# Substitutions in an antibody Fv directed at a pentapeptide repeat protein

The target was a pentapeptide repeat protein from Nocardia tenerifensis.

Target sequence: MDGTDLTSANLAGANLCHASLIGALLTGSNLAAADFTGADLSDADLTDAVIAGAHWGEIKYSVNTKWPSGFRPPVSR

Starting Fv, with heavy and light chains each numbered sequentially: VH: EVQLVESGGGLVQPGGSLRLSCAASGLTFSDYAMSWVRQAPGKGLEWVSVFYFDDKTKNADSVKGRFTISRDNSKNTLYLQMNSLRAEDTAVYYCARGKDQYVFDVWGQGTTVTVSS VL: DIQMTQSPSSLSASVGDRVTITCRASQSINGAVNWYQQKPGKAPKLLIYAASNLQSGVPSRFSGSGSGTDFTLTISSLQPEDFAIYYCQEITAGSKPVTFGPGTKVDIK

Structure prediction before any mutation:
């Protein structure tokens, strides 16, 4: 799913465990309760995403990954 | 044992100013988005303002230009500076912790602001 | 603009009854819906987040469901301590990230 344009997509509750989302556009998407355990979010853009209840275990990301305001990602793997 | 305690409410005339405080214990502000939410007498809840962990802020349209949210991490205290107060600002003001941004899982007891001639 | 309504605005029910409260958006929302309980003179308390997740410490008689425009809070067996007003809350991307519904008052017969 690298580089996929998911801008404003409804991904509520999605199973994204171990997904490759490198450079994915997730701007303004609904990620509520989505499971990103083990996902690679390097260079992804999550600006303005809704993340209530999402899971972030063992994620990988880069200095270029953009996060929604008010979210502090865990330490990258 | 997370606690939020609001203070600073009172009676003020239209056009006046007031500063609300929210003292926190059992949490580190830099880990959370912190919000003010108000409730007018007999009415529902209205989100007012947020201070994100990265020092960005956002205000509801109804208070833009009049209210300023701020934080003092050394005192573990959130503030709401309210200027140019109007009758419609009369409410109980709650401080709320936002897990995952706006999931308000911890609330203070509220402080009452009354704007009246 | 998305507007939230709640149904019913108030209800009376007996202890042990199943109670269902509906929150409705004016158009399909691309966001999360949470539910809060507020007792007279008290701060709101989070019950349900992201439509169906039960907050820690909340009794299992509370449950949530829904997607799109329609969201429900269910109390499977109403207890005397459940006398309160219940609010839905919508979180969306954009300039107005938080909207609360107008509330549903639950009275015990």

All structures and outcomes were computed, and none was confirmed by experiment.

Design 1. Heavy D100G was paired with light A50V. The CDR-H3 aspartate had packed against target A52 and hydrogen-bonded to the G53 backbone, while the CDR-L2 alanine grazed target A32, A33 and A52. Predicted binding was greatly reduced relative to the starting baseline. No reliable pose emerged; glycine may have removed an anchor, or valine crowded a close approach.

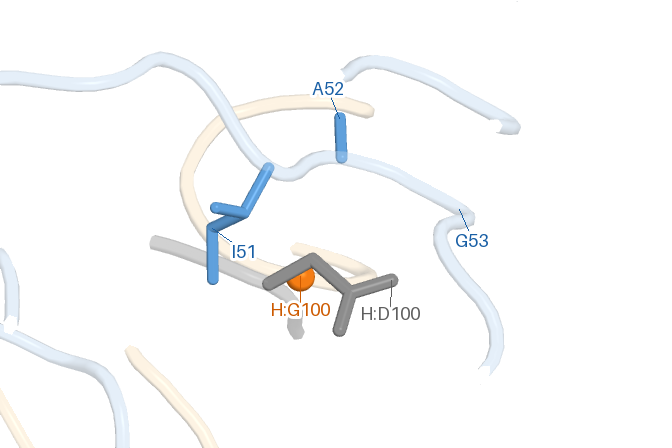
Heavy D100G beside target I51, A52 and G53, with the old side chain gray, the new one orange and target residues blue. Throughout, dashed lines are the polar contacts of just the one model drawn; the discussion ignores those that don't recur across predictions.

Design 2. The light chain received N30Q, G31N and A50L. In CDR-L1, N30 had hydrogen-bonded to the target S8 backbone and rested on N10, and the G31 backbone had bonded to target N30; light A50 made only glancing contacts. This design ranked far worse and could not be placed with confidence. All three residues grew, possibly beyond the available room.

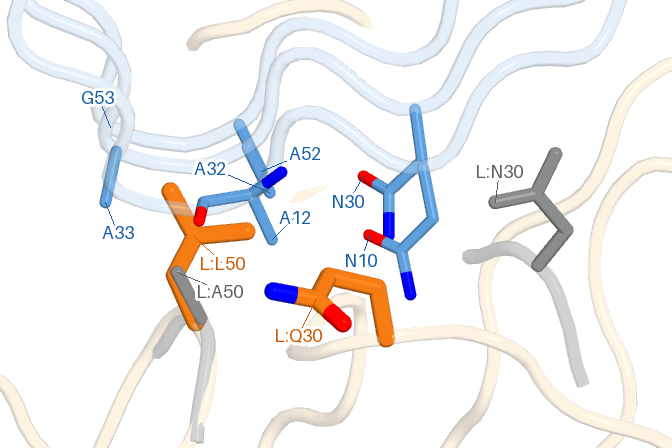
Light N30Q and A50L, laid onto the baseline pose, near target N10, N30, A32 and A52.

Design 3. Heavy A33I changed a CDR-H1 residue with no stable target contact, and light N53M a CDR-L2 residue that brushed target A33. The pair was predicted to be beneficial and became the baseline. Isoleucine packed against target G70 and methionine against A33 and G53, while heavy Q101 gained hydrogen bonds to the target backbone at A49, I51 and G70. Light N30 and A93 lost packing on target N10 and D48, respectively. The longer nonpolar side chains plausibly covered surface left exposed by small target residues.

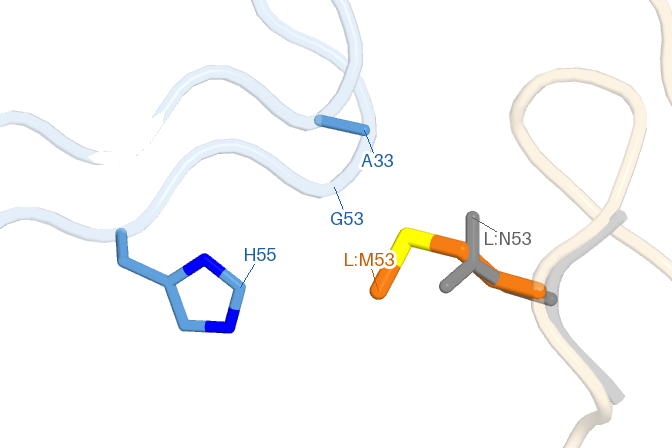
Light N53M with target A33, G53 and H55.

Design 4. Heavy F53L accompanied light N30L. The CDR-H2 phenylalanine had lain against target G70, F71 and R72; the asparagine had bonded to the target S8 and G28 backbones and packed on target N30. The substitutions were expected to reduce affinity. Heavy L53 no longer reached R72, and heavy Y52 lost target G70. Light L30 packed on target N30 and bonded to it through its own backbone, but lacked both earlier hydrogen bonds. Losing the ring, the amide or both probably explained the decline.

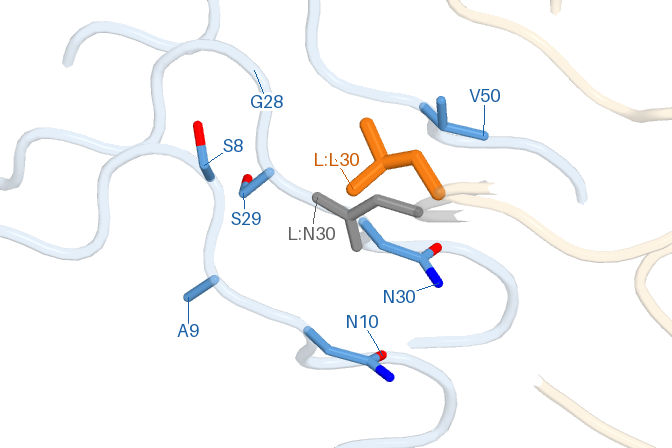
Light N30L with target S8, G28 and N30.

Design 5. Heavy Y52G was combined with light N30D and I91R. The CDR-H2 tyrosine had covered target S69 and G70, the asparagine had bonded to the target S8 and G28 backbones, and the CDR-L3 isoleucine had contacted target V50. The combination was predicted to be strongly deleterious, with no dependable pose. Aspartate cannot donate hydrogen bonds as asparagine does, and arginine beside a valine may have buried a charge.

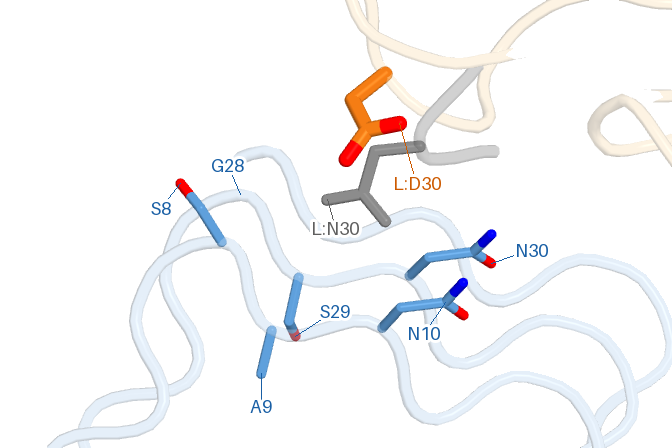
Light N30D with target S8, N10, G28 and N30.

Design 6. Light A32S and T92Y altered marginal contacts: the alanine with target A32, V50 and A52, and the threonine with V50. Predicted binding was essentially unchanged, and the baseline was retained. Serine only grazed target A32, and tyrosine V50. Light A50 gained packing on target A52 as light M53 lost G53. Both substituted sites seemed too peripheral for a hydroxyl or ring to add much.

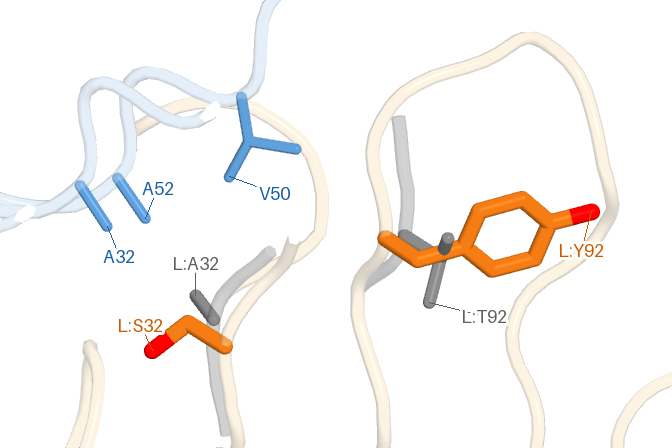
Light A32S and T92Y near target A32, V50 and A52.

Design 7. Heavy Y52R and D100H replaced the tyrosine lying on target S69 and G70 and the aspartate engaging target A52 and G53. A large loss of affinity was predicted. No convincing complex formed in the model; arginine may have matched the surface poorly, or histidine failed to reproduce the aspartate's backbone bond.

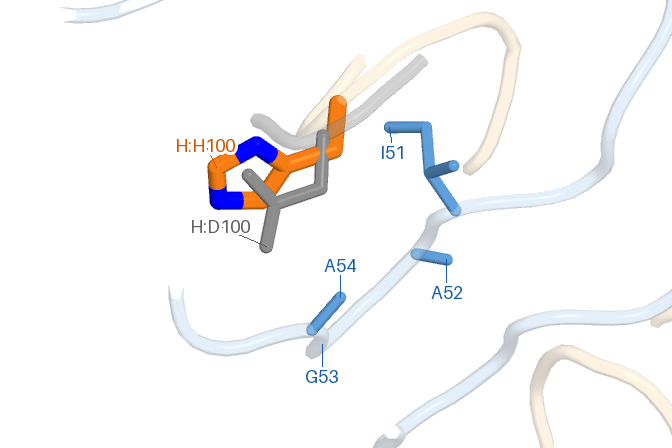
Heavy D100H with target I51, A52, G53 and A54.

Design 8. Heavy F53G was introduced with light Y49H and T92S. The phenylalanine had spanned target G70 to R72, the framework tyrosine had rested on target G53, and the threonine had skimmed V50. The result ranked far worse, and its binding mode was unresolved. Removing one aromatic ring and shrinking another probably mattered more than the peripheral serine.

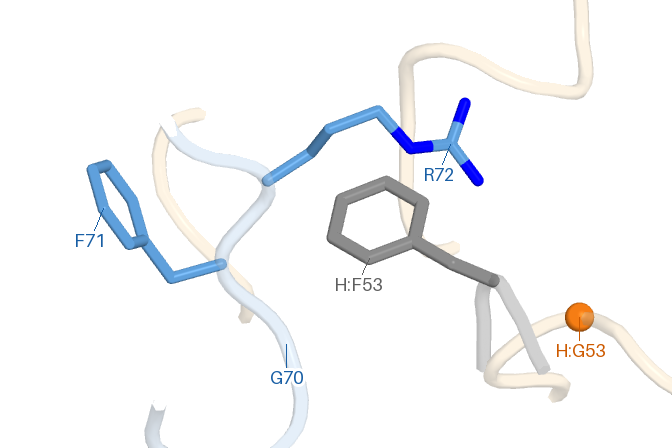
Heavy F53G, superimposed on the baseline pose, with target G70, F71 and R72.

Design 9. Heavy I33P and Q101Y were made together. Isoleucine had contacted target G70, while the CDR-H3 glutamine had packed on target I51 and G70 and hydrogen-bonded to the backbone at A49, I51, S69 and G70. Predicted binding fell sharply, leaving no trustworthy pose. Tyrosine probably could not replace an amide that both donates and accepts hydrogen bonds, although proline may also have distorted CDR-H1.

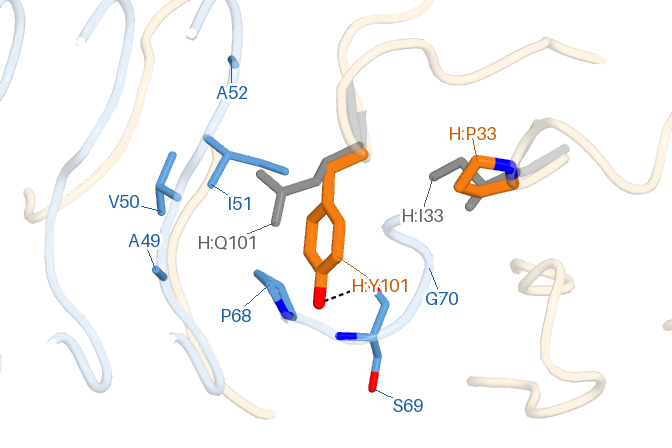
Heavy Q101Y and I33P with target A49, I51, S69 and G70.

Design 10. This design carried heavy I33W and D100S with light A50H. The original residues had, respectively, packed on target G70, engaged A52 and G53, and lightly touched A32, A33 and A52. The set was predicted to be highly deleterious. Without a reliable pose, crowding by the two new rings could not be distinguished from loss of the aspartate.

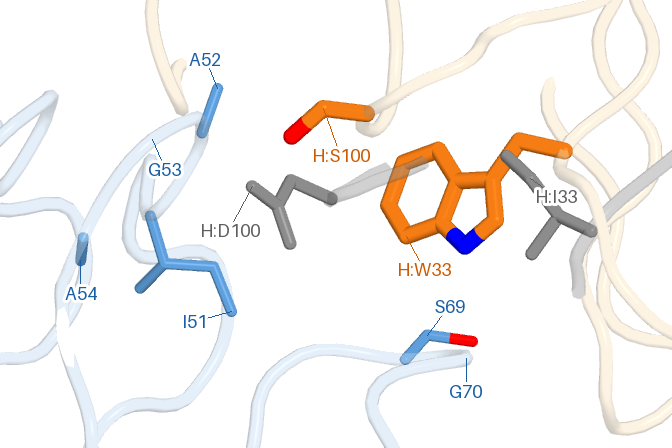
Heavy D100S and I33W with target A52, G53, S69 and G70.

Design 11. Heavy Q101Y was joined by light N30F and M53Y. Glutamine had bonded to the target backbone around I51 and S69, asparagine to that of S8 and G28, and methionine had covered target A33 and G53. The design ranked far below the baseline and had no well-defined pose. Rigid rings may have fitted poorly where two amides had satisfied backbone groups.

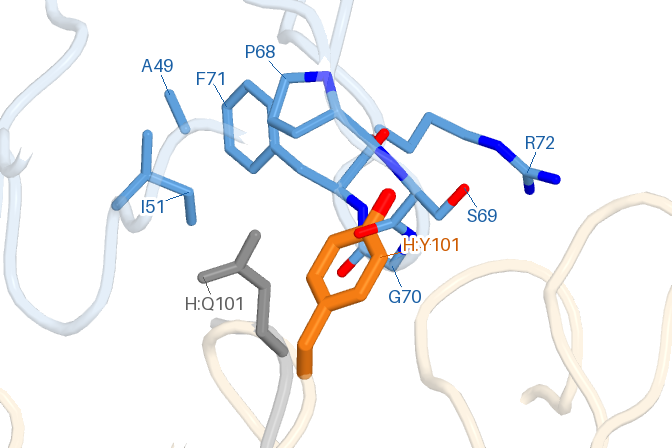
Heavy Q101Y, overlaid on the baseline pose, with target A49, I51, S69 and G70.

Design 12. Heavy D31S and D100N replaced two aspartates: one in CDR-H1 forming a salt bridge with target R72, the other engaging target A52 and G53. Predicted binding was reduced. Heavy S31 scarcely reached R72, heavy N100 packed on target I51 without the G53 bond, and light N30 lost its packing on target N30. Either charge could have mattered, since both were removed at once.

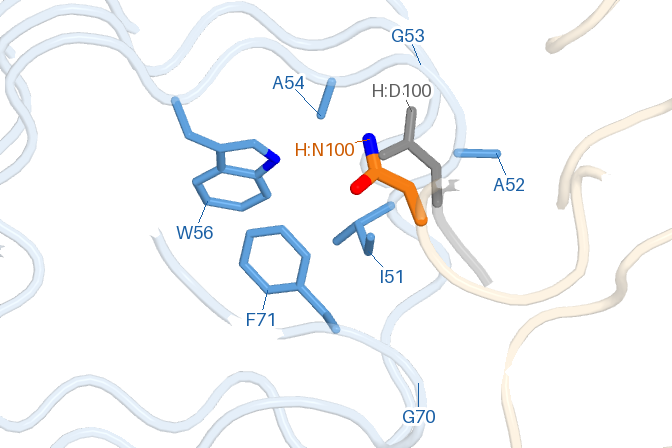
Heavy D100N with target I51, A52 and G53.

Design 13. Heavy Y52N and light M53A shortened residues that had packed on target S69 and G70, and on target A33 and G53, respectively. The pair was predicted to be neutral and was not adopted. Asparagine hydrogen-bonded to target S69 and the G70 backbone, alanine made no lasting contact, and heavy Q101 gained packing on target V50. Polar bonds apparently could stand in for the ring, and the methionine appeared dispensable in this setting.

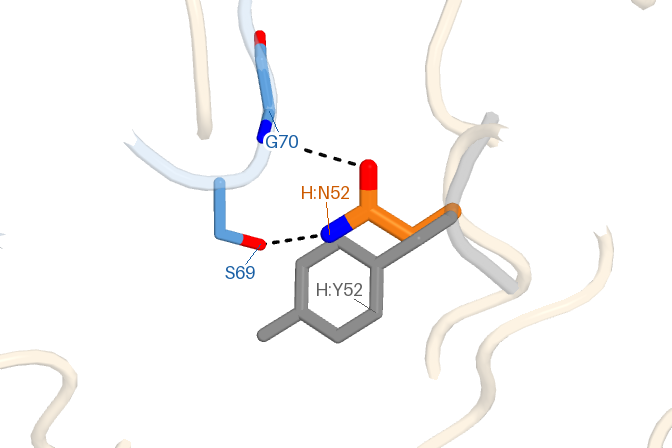
Heavy Y52N with target S69 and G70.

Design 14. Heavy Y52L and Q101Y were combined with light M53R. Tyrosine had lain on target S69 and G70, glutamine had bonded to the backbone around I51 and S69, and methionine had contacted target A33 and G53. Affinity was expected to drop steeply, and no credible pose was found. All three designs containing heavy Q101Y shared this outcome, implicating it without isolating it.

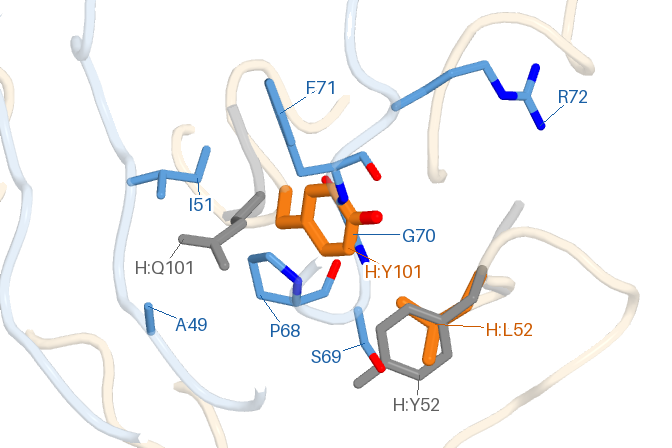
Heavy Q101Y and Y52L, placed on the baseline pose, with target I51, S69 and G70.

Design 15. Heavy V103T was introduced with light T92K and V98G. The CDR-H3 valine had grazed target A52; in CDR-L3, the threonine had grazed target V50 and the valine had no consistent contact. Predicted binding was improved, making this the baseline. Only the lysine touched the target, marginally at V50, but heavy Y102 gained packing on target V50 and a bond to the A49 backbone. Heavy D31 exchanged its target R72 salt bridge for a bond through its own backbone, heavy S30 lost its R72 bond, and heavy Y52 left target S69. The benefit was probably indirect, perhaps from loops settling differently around heavy Y102.

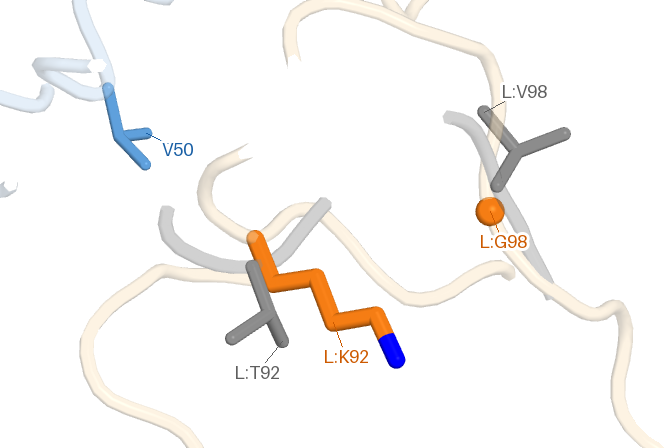
Light T92K and V98G with target V50.

Design 16. Heavy Q101T was combined with light Y49L and A93G. Glutamine had packed on target I51 and bonded to the S69 backbone, tyrosine had covered target G53, and alanine had brushed target D48 and V50. This design ranked far worse. Threonine kept the S69 bond but lost I51, leucine only skimmed G53, and glycine remained marginal. Heavy Y102 lost packing on target V50 and A52, and light I91 on A52. New contacts from heavy S30 to target R72 and light M53 to target G53 apparently could not offset the looser central packing.

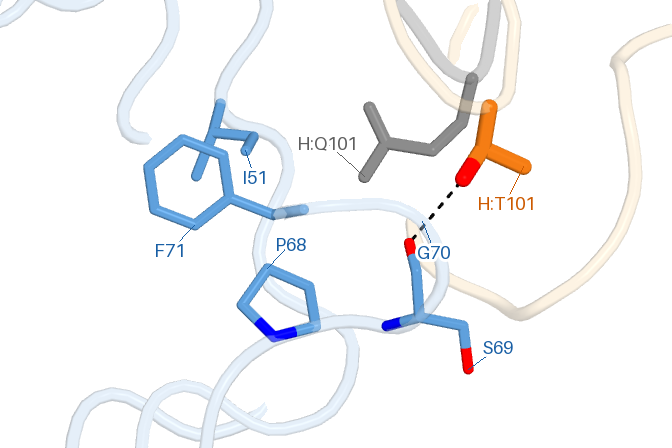
Heavy Q101T with target I51, S69 and G70.

Design 15 was the best overall, carrying heavy A33I and V103T with light N53M, T92K and V98G. It ranked far better than the starting Fv, and its interface was predicted with moderate confidence.

Final sequence: VH: EVQLVESGGGLVQPGGSLRLSCAASGLTFSDYIMSWVRQAPGKGLEWVSVFYFDDKTKNADSVKGRFTISRDNSKNTLYLQMNSLRAEDTAVYYCARGKDQYTFDVWGQGTTVTVSS VL: DIQMTQSPSSLSASVGDRVTITCRASQSINGAVNWYQQKPGKAPKLLIYAASMLQSGVPSRFSGSGSGTDFTLTISSLQPEDFAIYYCQEIKAGSKPGTFGPGTKVDIK

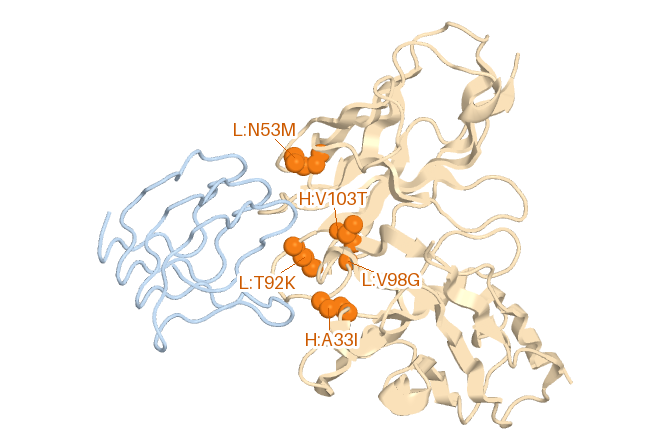
The final complex, with the target pale blue, the binder pale orange and side chains differing from the start as orange spheres.

The predictions favored a binder that covered the target's small residues and hydrogen-bonded to its exposed backbone. At the center, they favored aspartate at heavy 100 against target A52, glutamine at heavy 101 reaching I51 and S69, and tyrosine at heavy 102 along A49 to A52. Around target G70 and R72, the preferred residues were nonpolar heavy I33, aromatic heavy F53 and hydrogen-bonding heavy D31, with tyrosine or possibly asparagine at heavy 52. On the light chain, they were an amide at N30 for the target S8 backbone, small G31 and A50, aromatic Y49 over target G53, and nonpolar I91 against target A52.

Light positions 32, 53 and 92 allowed some variation. Designs that replaced heavy D100 or Q101 or light N30, shrank heavy F53 or light Y49, or enlarged light A50 were consistently disfavored. Because substitutions always came in groups, each single-position preference remained an inference.